A phenylalanine on a loop, flanked by helices bearing both aliphatic and acidic side chains, marked the site on the target, an Spx/MgsR family RNA polymerase-binding regulatory protein from Lactococcus. The binder was a nanobody, and residues were numbered sequentially along each chain. All structures and binding effects here were computed, and none was measured at the bench.

Target: MIRVFKNRSYNFAIERIKKLFDDYHVSYEILTPTRLKREYILHILKISDNGFEQIMVSKMKGKKLYDQVFGDEDIEKFTVNEMIDILLINPRLIKTPIIFNDTQLLVGYDPDGIRLFLPRIRQRHFKVQQEGRAK

Starting nanobody: QVQLVESGGGLVQAGGSLRLSCAASGILALIYALGWYRQAPGKERELVAGIGRVDGSTYYADSVKGRFTISRDNAKNTVYLQMNSLKPEDTAVYYCAAGRYSPEDPDYWGQGTQVTVSS

The two are predicted to dock like this:
């Protein structure tokens, strides 16, 4: 099952992803913050290359939210389980979009990366189209 | 570890007002929500009002809607309960509470402050 995590805000990238999957008849589920579960975050971390750093908004872009959530607390002192709990109660700390299945993870909008979730024949066709347009 | 310290309880005439304060300290990053519970003699402790620590979302029990207002001061890590149009039925010990994972199952409690509303 392909899952696409989004926050509550409208996101142009999310609409593009939905249109792509709909156009290629790919089955997927939209995860909102209220549907986010501990097991999804555990799975995302398991298949990630860089763990929390890969999936959390940067301190630079999210400074206000980091200050509200953590205050003066040392983030490095929290256990993995505690950090997952913090993300579940503050899902705006999570980058969006996140697209994942059992083995594959894409964090952020990447038009090339999203093609790996398409059927193999359509992946080849789409790649040939893109190369023809790339000058 | 989280500590909660209530203040502002007392005796008030029916129709009067009180403002309760709850100062929170300790490791607050794990706290989902803060709130006020109350327990009248012979009754179970009940959730009165709650507020999301970061997002500011509020909850009120039906019995206090329109009369009580919960608010927060993030700079002071303090939550307030403004209680207006008080009734004798509001007489109870009021507890500040903090929930790590669920607003319905608090992990931390204050020691309580008595509110008495006389006729």
């Amino acid at each position: 099952m392909i899952r696409v995590f989004k926050n509550r805000s409208y996101n142009f990238a999310i609409e593009r992803i939905k249109k792509l999957f709909d156009d290629y008849h790919v089955s997927y589920e939209i995860l909102t913050p209220t549907r986010l579960k501990r097991e999804y975050i555990l799975h995302i971390l398991k298949i990630s290359d860089n763990g929390f750093e890969q999936i959390m908004v940067s301190k630079m872009k999210g400074k206000k939210l980091y200050d509200q959530v953590f205050g003066d607390e040392d983030i490095e002192k929290f256990t993995v389980n505690e950090m997952i709990d913090i993300l579940l109660i503050n899902p705006r700390l999570i980058k969006t979009p996140i697209i994942f299945n059992d083995t594959q993870l894409l964090v952020g909008y990447d038009p090339d990366g999203i093609r790996l979730f398409l059927p193999r024949i359509r992946q080849r066709h789409f790649k040939v189209q893109q190369e023809g347009r790339a000058k | 570890q989280v500590q909660l310290v209530e203040s502002g309880g007392g005796l008030v005439q029916a129709g009067g007002s009180l403002r309760l304060s709850c100062a929170a300290s300790g490791i607050l990053a794990l706290i989902y929500a803060l709130g006020w519970y109350r327990q009248a003699p012979g009754k179970e402790r009940e959730l009165v009002a709650g507020i999301g620590r970061v997002d500011g979302s509020t909850y009120y029990a039906d019995s206090v809607k329109g009369r009580f207002t919960i608010s927060r001061d993030n700079a002071k890590n303090t939550v307030y309960l403004q209680m207006n149009s008080l009734k004798p039925e509001d007489t109870a010990v009021y507890y500040c509470a903090a929930g790590r994972y669920s607003p319905e199952d608090p992990d931390y409690w204050g020691q309580g402050t008595q509110v008495t509303v006389s006729s």

In the starting design, the first baseline, CDR1 residues Ile27, Ala29, Leu30 and Tyr32 covered target Phe78, Glu82, Ile86 and Ile89. From CDR2, Arg53 hydrogen-bonded to the backbone of target Gln68 and Val69, with Val54 alongside. CDR3 reached target Asp85 through Tyr101.

The first variant, p.Glu104Arg, reversed the charge of a CDR3 residue that had no lasting target contact. It scored above the baseline and replaced it. The arginine found no steady partner either, so contacts did not explain the gain, although positive charge may have suited this acidic site from a distance.

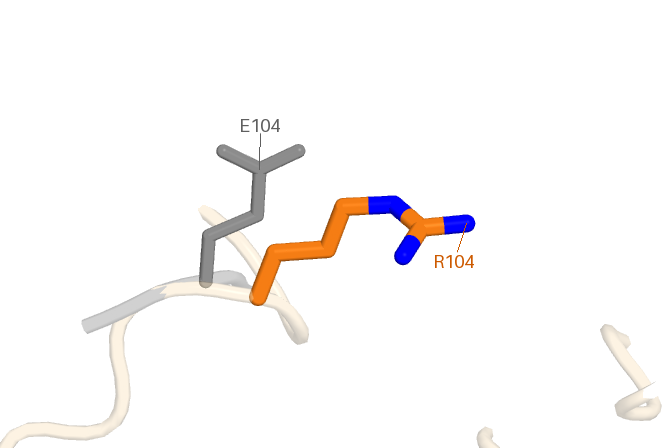
Close-up of p.Glu104Arg, old side chain gray and new orange, with no target residue (otherwise blue) near enough to draw. Only one of the repeated predictions is pictured each time, with dashes for its possible hydrogen bonds; the text counts only contacts that most of the models share.

In p.Leu30Gln + p.Tyr101Lys, the CDR1 leucine had rested on target Glu82 and Ile86, and the CDR3 tyrosine had lain against target Asp85 and hydrogen-bonded to it. The pair was expected to reduce affinity greatly. No reliable pose emerged. Trading two largely nonpolar side chains for polar ones probably cost burial, but neither edit was tested alone.

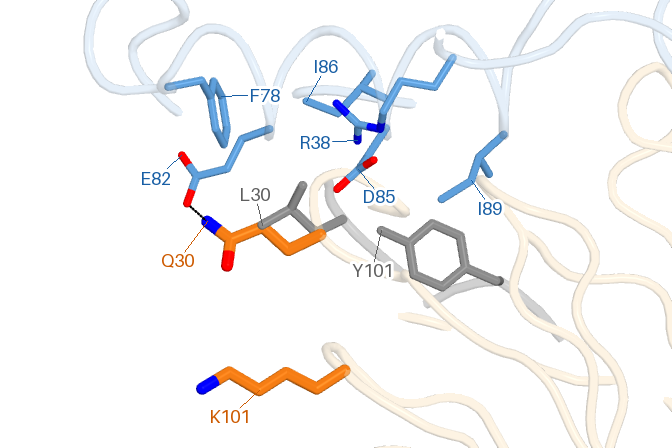
The edits p.Leu30Gln + p.Tyr101Lys, with target residues including Glu82, Asp85, Ile86 and Ile89.

The edit p.Leu28Val shortened a CDR1 leucine that made no consistent contact with the target. This variant scored far below the baseline and could not be placed with confidence. Valine branches next to the backbone, so it may have disturbed the shape of the loop.

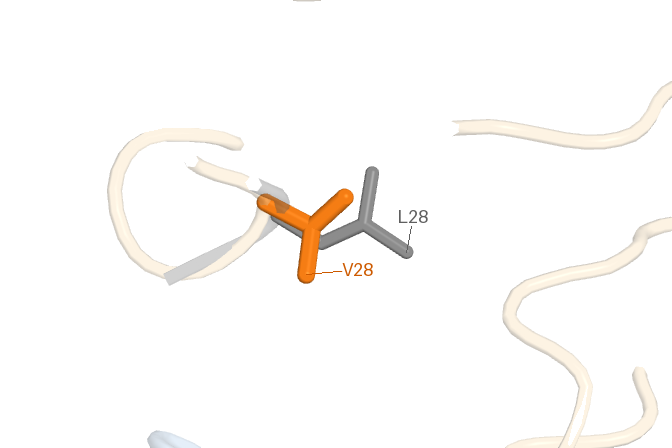
The edit p.Leu28Val, with no target residue close enough to show.

In CDR2, p.Val54Tyr replaced a valine nestled against target Gln68 and Val69. A large loss of affinity was predicted. The binding pose became uncertain, perhaps because an aromatic ring was too big for the space valine had filled.

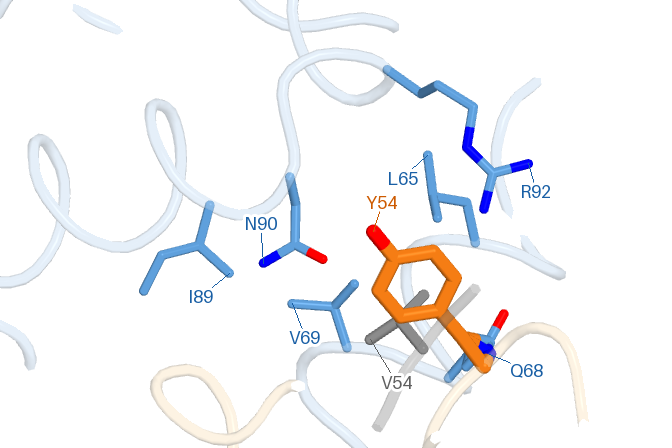
The edit p.Val54Tyr, with target residues including Leu65, Gln68 and Val69.

The variant p.Ile27Ser + p.Tyr101Phe altered the CDR1 isoleucine lying on target Phe78 and the CDR3 tyrosine bonded to target Asp85. It scored above the baseline, and both edits were carried forward. Ser27 hydrogen-bonded to target Glu73, as did the backbone of binder Leu28 and Ala29. Phe101 gave up the hydrogen bond but lay against target Asp85 and Ile89. A small hydroxyl side chain and nearby backbone amides make a good cradle for a carboxylate, which plausibly helped, though the credit could not be divided between the edits.

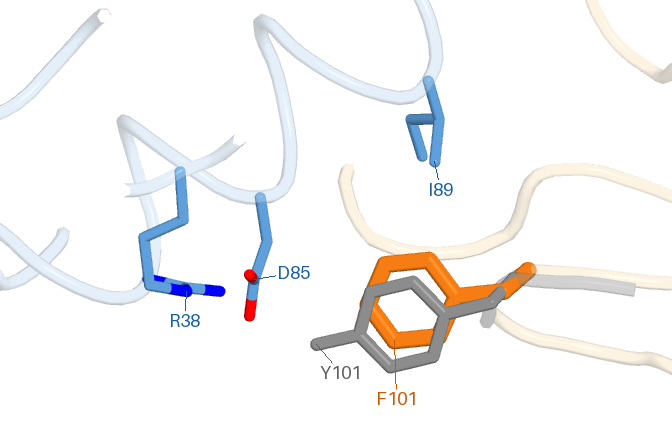
The edit p.Tyr101Phe beside target Arg38, Asp85 and Ile89.

With p.Tyr32Asn, a small amide replaced the CDR1 ring that leaned on target Ile89. The variant scored far below the baseline. Asn32 still met Ile89 and binder Ala29 reached target Ile86, but binder Phe101 slipped off target Asp85. A polar amide was probably a poor neighbor for isoleucine.

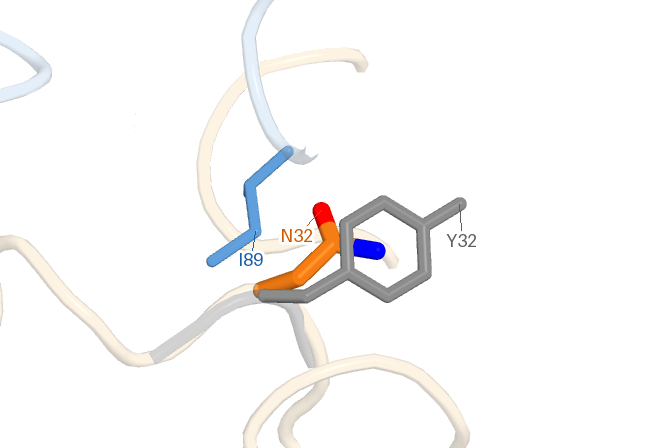
The edit p.Tyr32Asn next to target Ile89.

Next, p.Leu28Val + p.Asp55Glu changed the leucine whose backbone now bonded to target Glu73, along with a CDR2 aspartate that had no stable partner. Together they were expected to reduce affinity sharply. The complex was too uncertain for contacts to be read. The valine had been costly alone and might have sufficed to cause the drop.

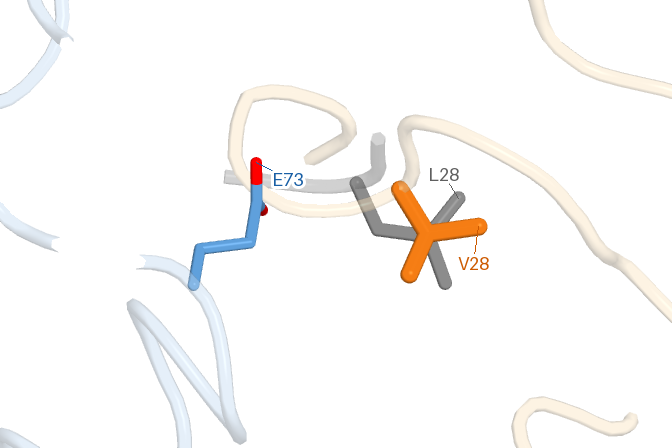
The edit p.Leu28Val near target Glu73, with the variant superimposed on the earlier design's pose.

On its own, p.Asp55Glu added one methylene to that same noncontacting aspartate. The result fell far below the baseline, with no dependable pose. Since the charge was unchanged, a role for the shorter side chain in shaping the CDR2 turn seemed possible, but contacts offered no explanation.

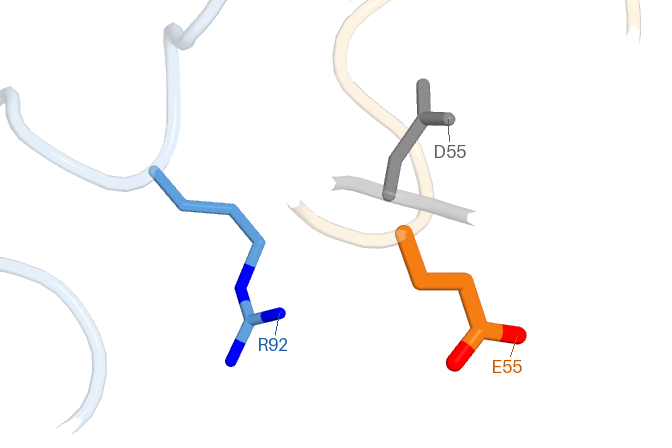
The edit p.Asp55Glu with target Arg92.

The edit p.Tyr32Lys put a flexible, charged side chain where tyrosine met target Ile89. Predicted affinity dropped steeply, and the nanobody had no well-defined placement. As with asparagine, a strongly polar group may have been ill-suited to this nonpolar spot.

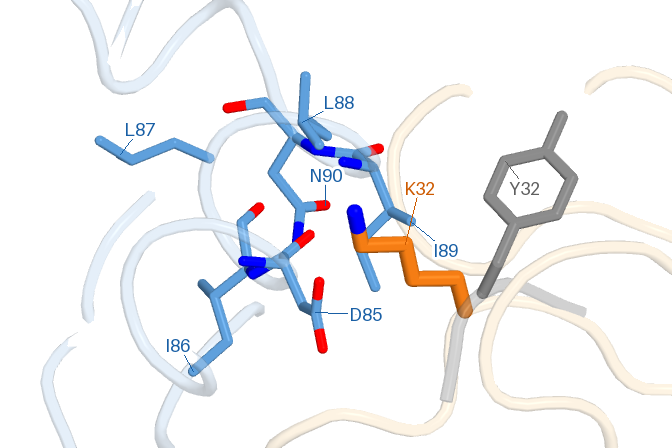
The edit p.Tyr32Lys, overlaid on the earlier design's pose, with target Asp85 through Asn90.

In CDR3, p.Phe101Pro exchanged the phenylalanine spanning target Asp85 and Ile89. It scored far below the baseline. Proline only grazed Ile89, and binder Val54 lost target Val69. Its short reach and constrained backbone likely loosened the fit.

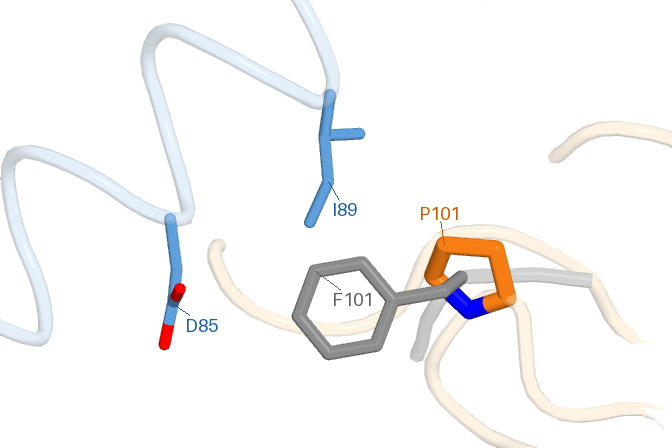
The edit p.Phe101Pro facing target Asp85 and Ile89.

The variant p.Leu28Phe enlarged the CDR1 residue that held target Glu73 through its backbone. This was expected to reduce affinity substantially. Phe28 merely brushed target Val69 and Glu73 and lacked the hydrogen bond, although binder Ala29 gained target Ile86. With both smaller and larger replacements disfavored, leucine's shape appeared to support the loop.

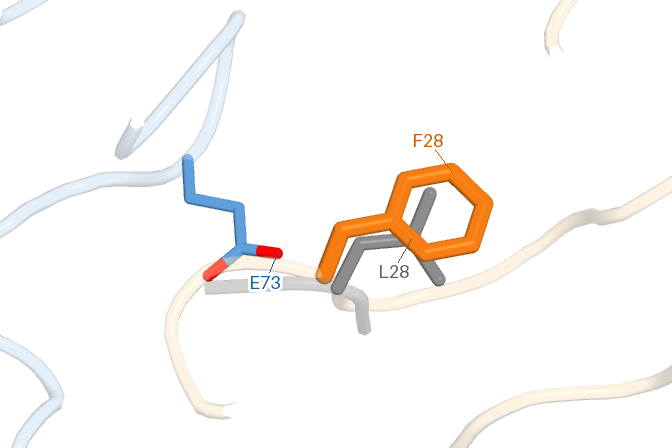
The edit p.Leu28Phe beside target Glu73.

With p.Tyr32Gly, the side chain resting on target Ile89 was removed altogether. The variant was expected to enhance affinity and became the baseline. Glycine hardly reached Ile89, but binder Ser27 added a hydrogen bond to target Lys77, and binder Arg100 settled against target Asp85. Glycine may have let the loops seat more closely without introducing the polar groups of asparagine or lysine.

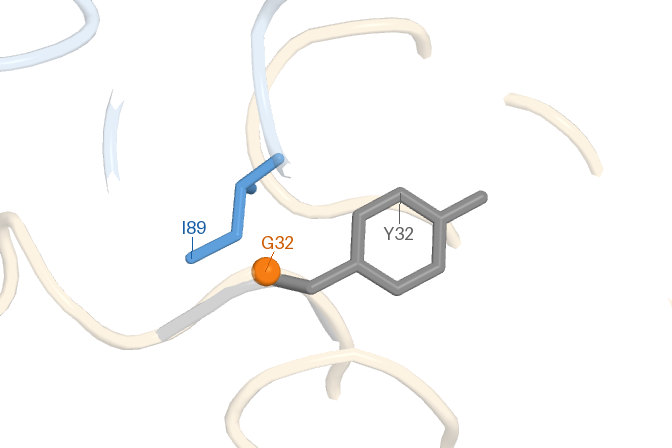
The edit p.Tyr32Gly with target Ile89.

In p.Leu28Val + p.Asp105Pro, the leucine bonded through its backbone to target Glu73 was edited together with a CDR3 aspartate lacking steady contacts. The pair scored far below the baseline. Val28 kept the bond, Pro105 found no partner, and binder Ala29 gained target Val69 and Ile86. However, binder Ser27 lost target Lys77, and binder Arg100 and Phe101 no longer lay snugly on target Asp85. Valine was the likelier cause given its history, though proline could have contributed.

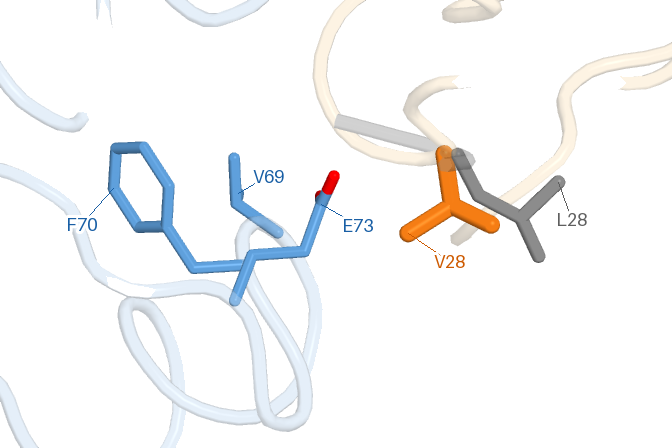
The edit p.Leu28Val among target Val69, Phe70 and Glu73.

The edit p.Arg100Lys swapped the CDR3 arginine that rested on target Asp85 and formed a salt bridge with it. It scored about level with the baseline and was not adopted. Lysine kept both interactions and also touched target Ile89, while binder Ser27 lost target Lys77. Either positive side chain apparently served.

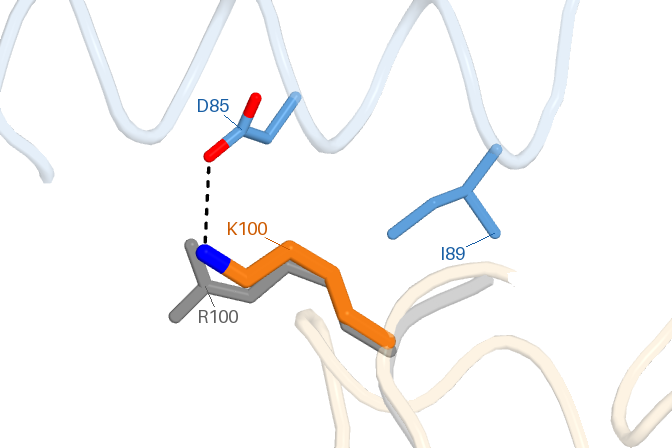
The edit p.Arg100Lys opposite target Asp85 and Ile89.

In CDR1, p.Ser27Phe replaced the serine hydrogen-bonded to target Glu73 and Lys77. A large reduction in affinity was expected. The ring lay against target Phe70, Glu73 and Phe78, but both of serine's bonds vanished and binder Arg100 lost its close fit to target Asp85. Added nonpolar contact seemingly could not repay those losses.

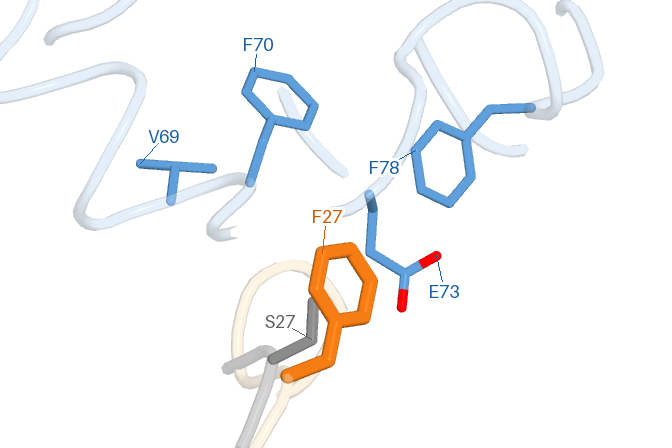
The edit p.Ser27Phe with target Val69, Phe70, Glu73 and Phe78, the old binder superimposed on the new pose.

The variant p.Asp55Glu + p.Arg100Lys changed the noncontacting CDR2 aspartate and the arginine paired with target Asp85. It scored below the baseline. Glu55 touched target Arg8, Lys100 kept the salt bridge and binder Ala29 gained target Ile86, but binder Ser27 and Val54 lost target Lys77 and Val69, respectively. Because lysine alone had made little difference, glutamate was the probable liability.

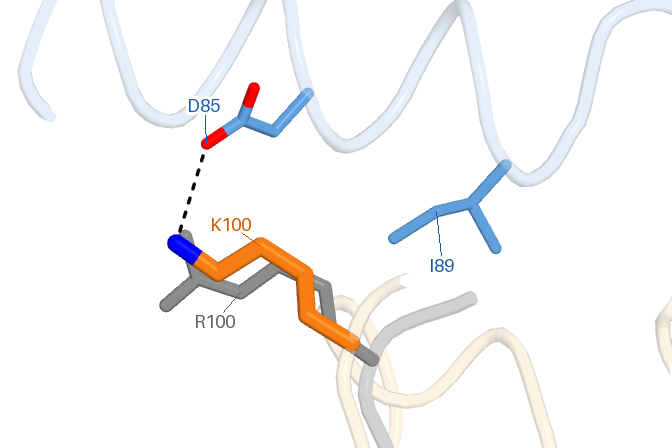
The edit p.Arg100Lys in the paired variant, with target Asp85 and Ile89.

The best design overall carried p.Ile27Ser + p.Tyr32Gly + p.Tyr101Phe + p.Glu104Arg. It scored far above the starting nanobody, and its interface was predicted with confidence.

Final nanobody: QVQLVESGGGLVQAGGSLRLSCAASGSLALIGALGWYRQAPGKERELVAGIGRVDGSTYYADSVKGRFTISRDNAKNTVYLQMNSLKPEDTAVYYCAAGRFSPRDPDYWGQGTQVTVSS

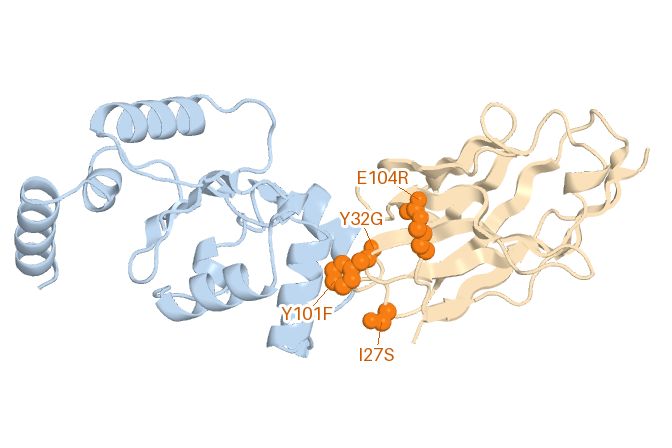
The whole final complex, target pale blue and binder pale orange, with side chains that differ from the start as orange spheres.

The predictions favored a binder that paired the site's charges while covering its nonpolar surface. In CDR1, that meant serine at 27 for target Glu73 and Lys77, backbone bonds from Leu28 and Ala29 to the same glutamate, and Ala29 and Leu30 over target Phe70, Phe78 and Ile86. Glycine was preferred at binder position 32. CDR2 held target Gln68 and Val69 through Arg53 and a compact Val54. In CDR3, the favored arrangement was a positive residue at 100 for target Asp85, an aromatic ring at 101 over target Asp85, Leu88 and Ile89, and arginine rather than glutamate at 104.

The predictions disfavored bulky rings at binder positions 27 and 54, asparagine or lysine at 32, and proline at 101. They also argued against even conservative replacement of binder Leu28 and Asp55, whose side chains seemed to matter despite making little direct contact with the target.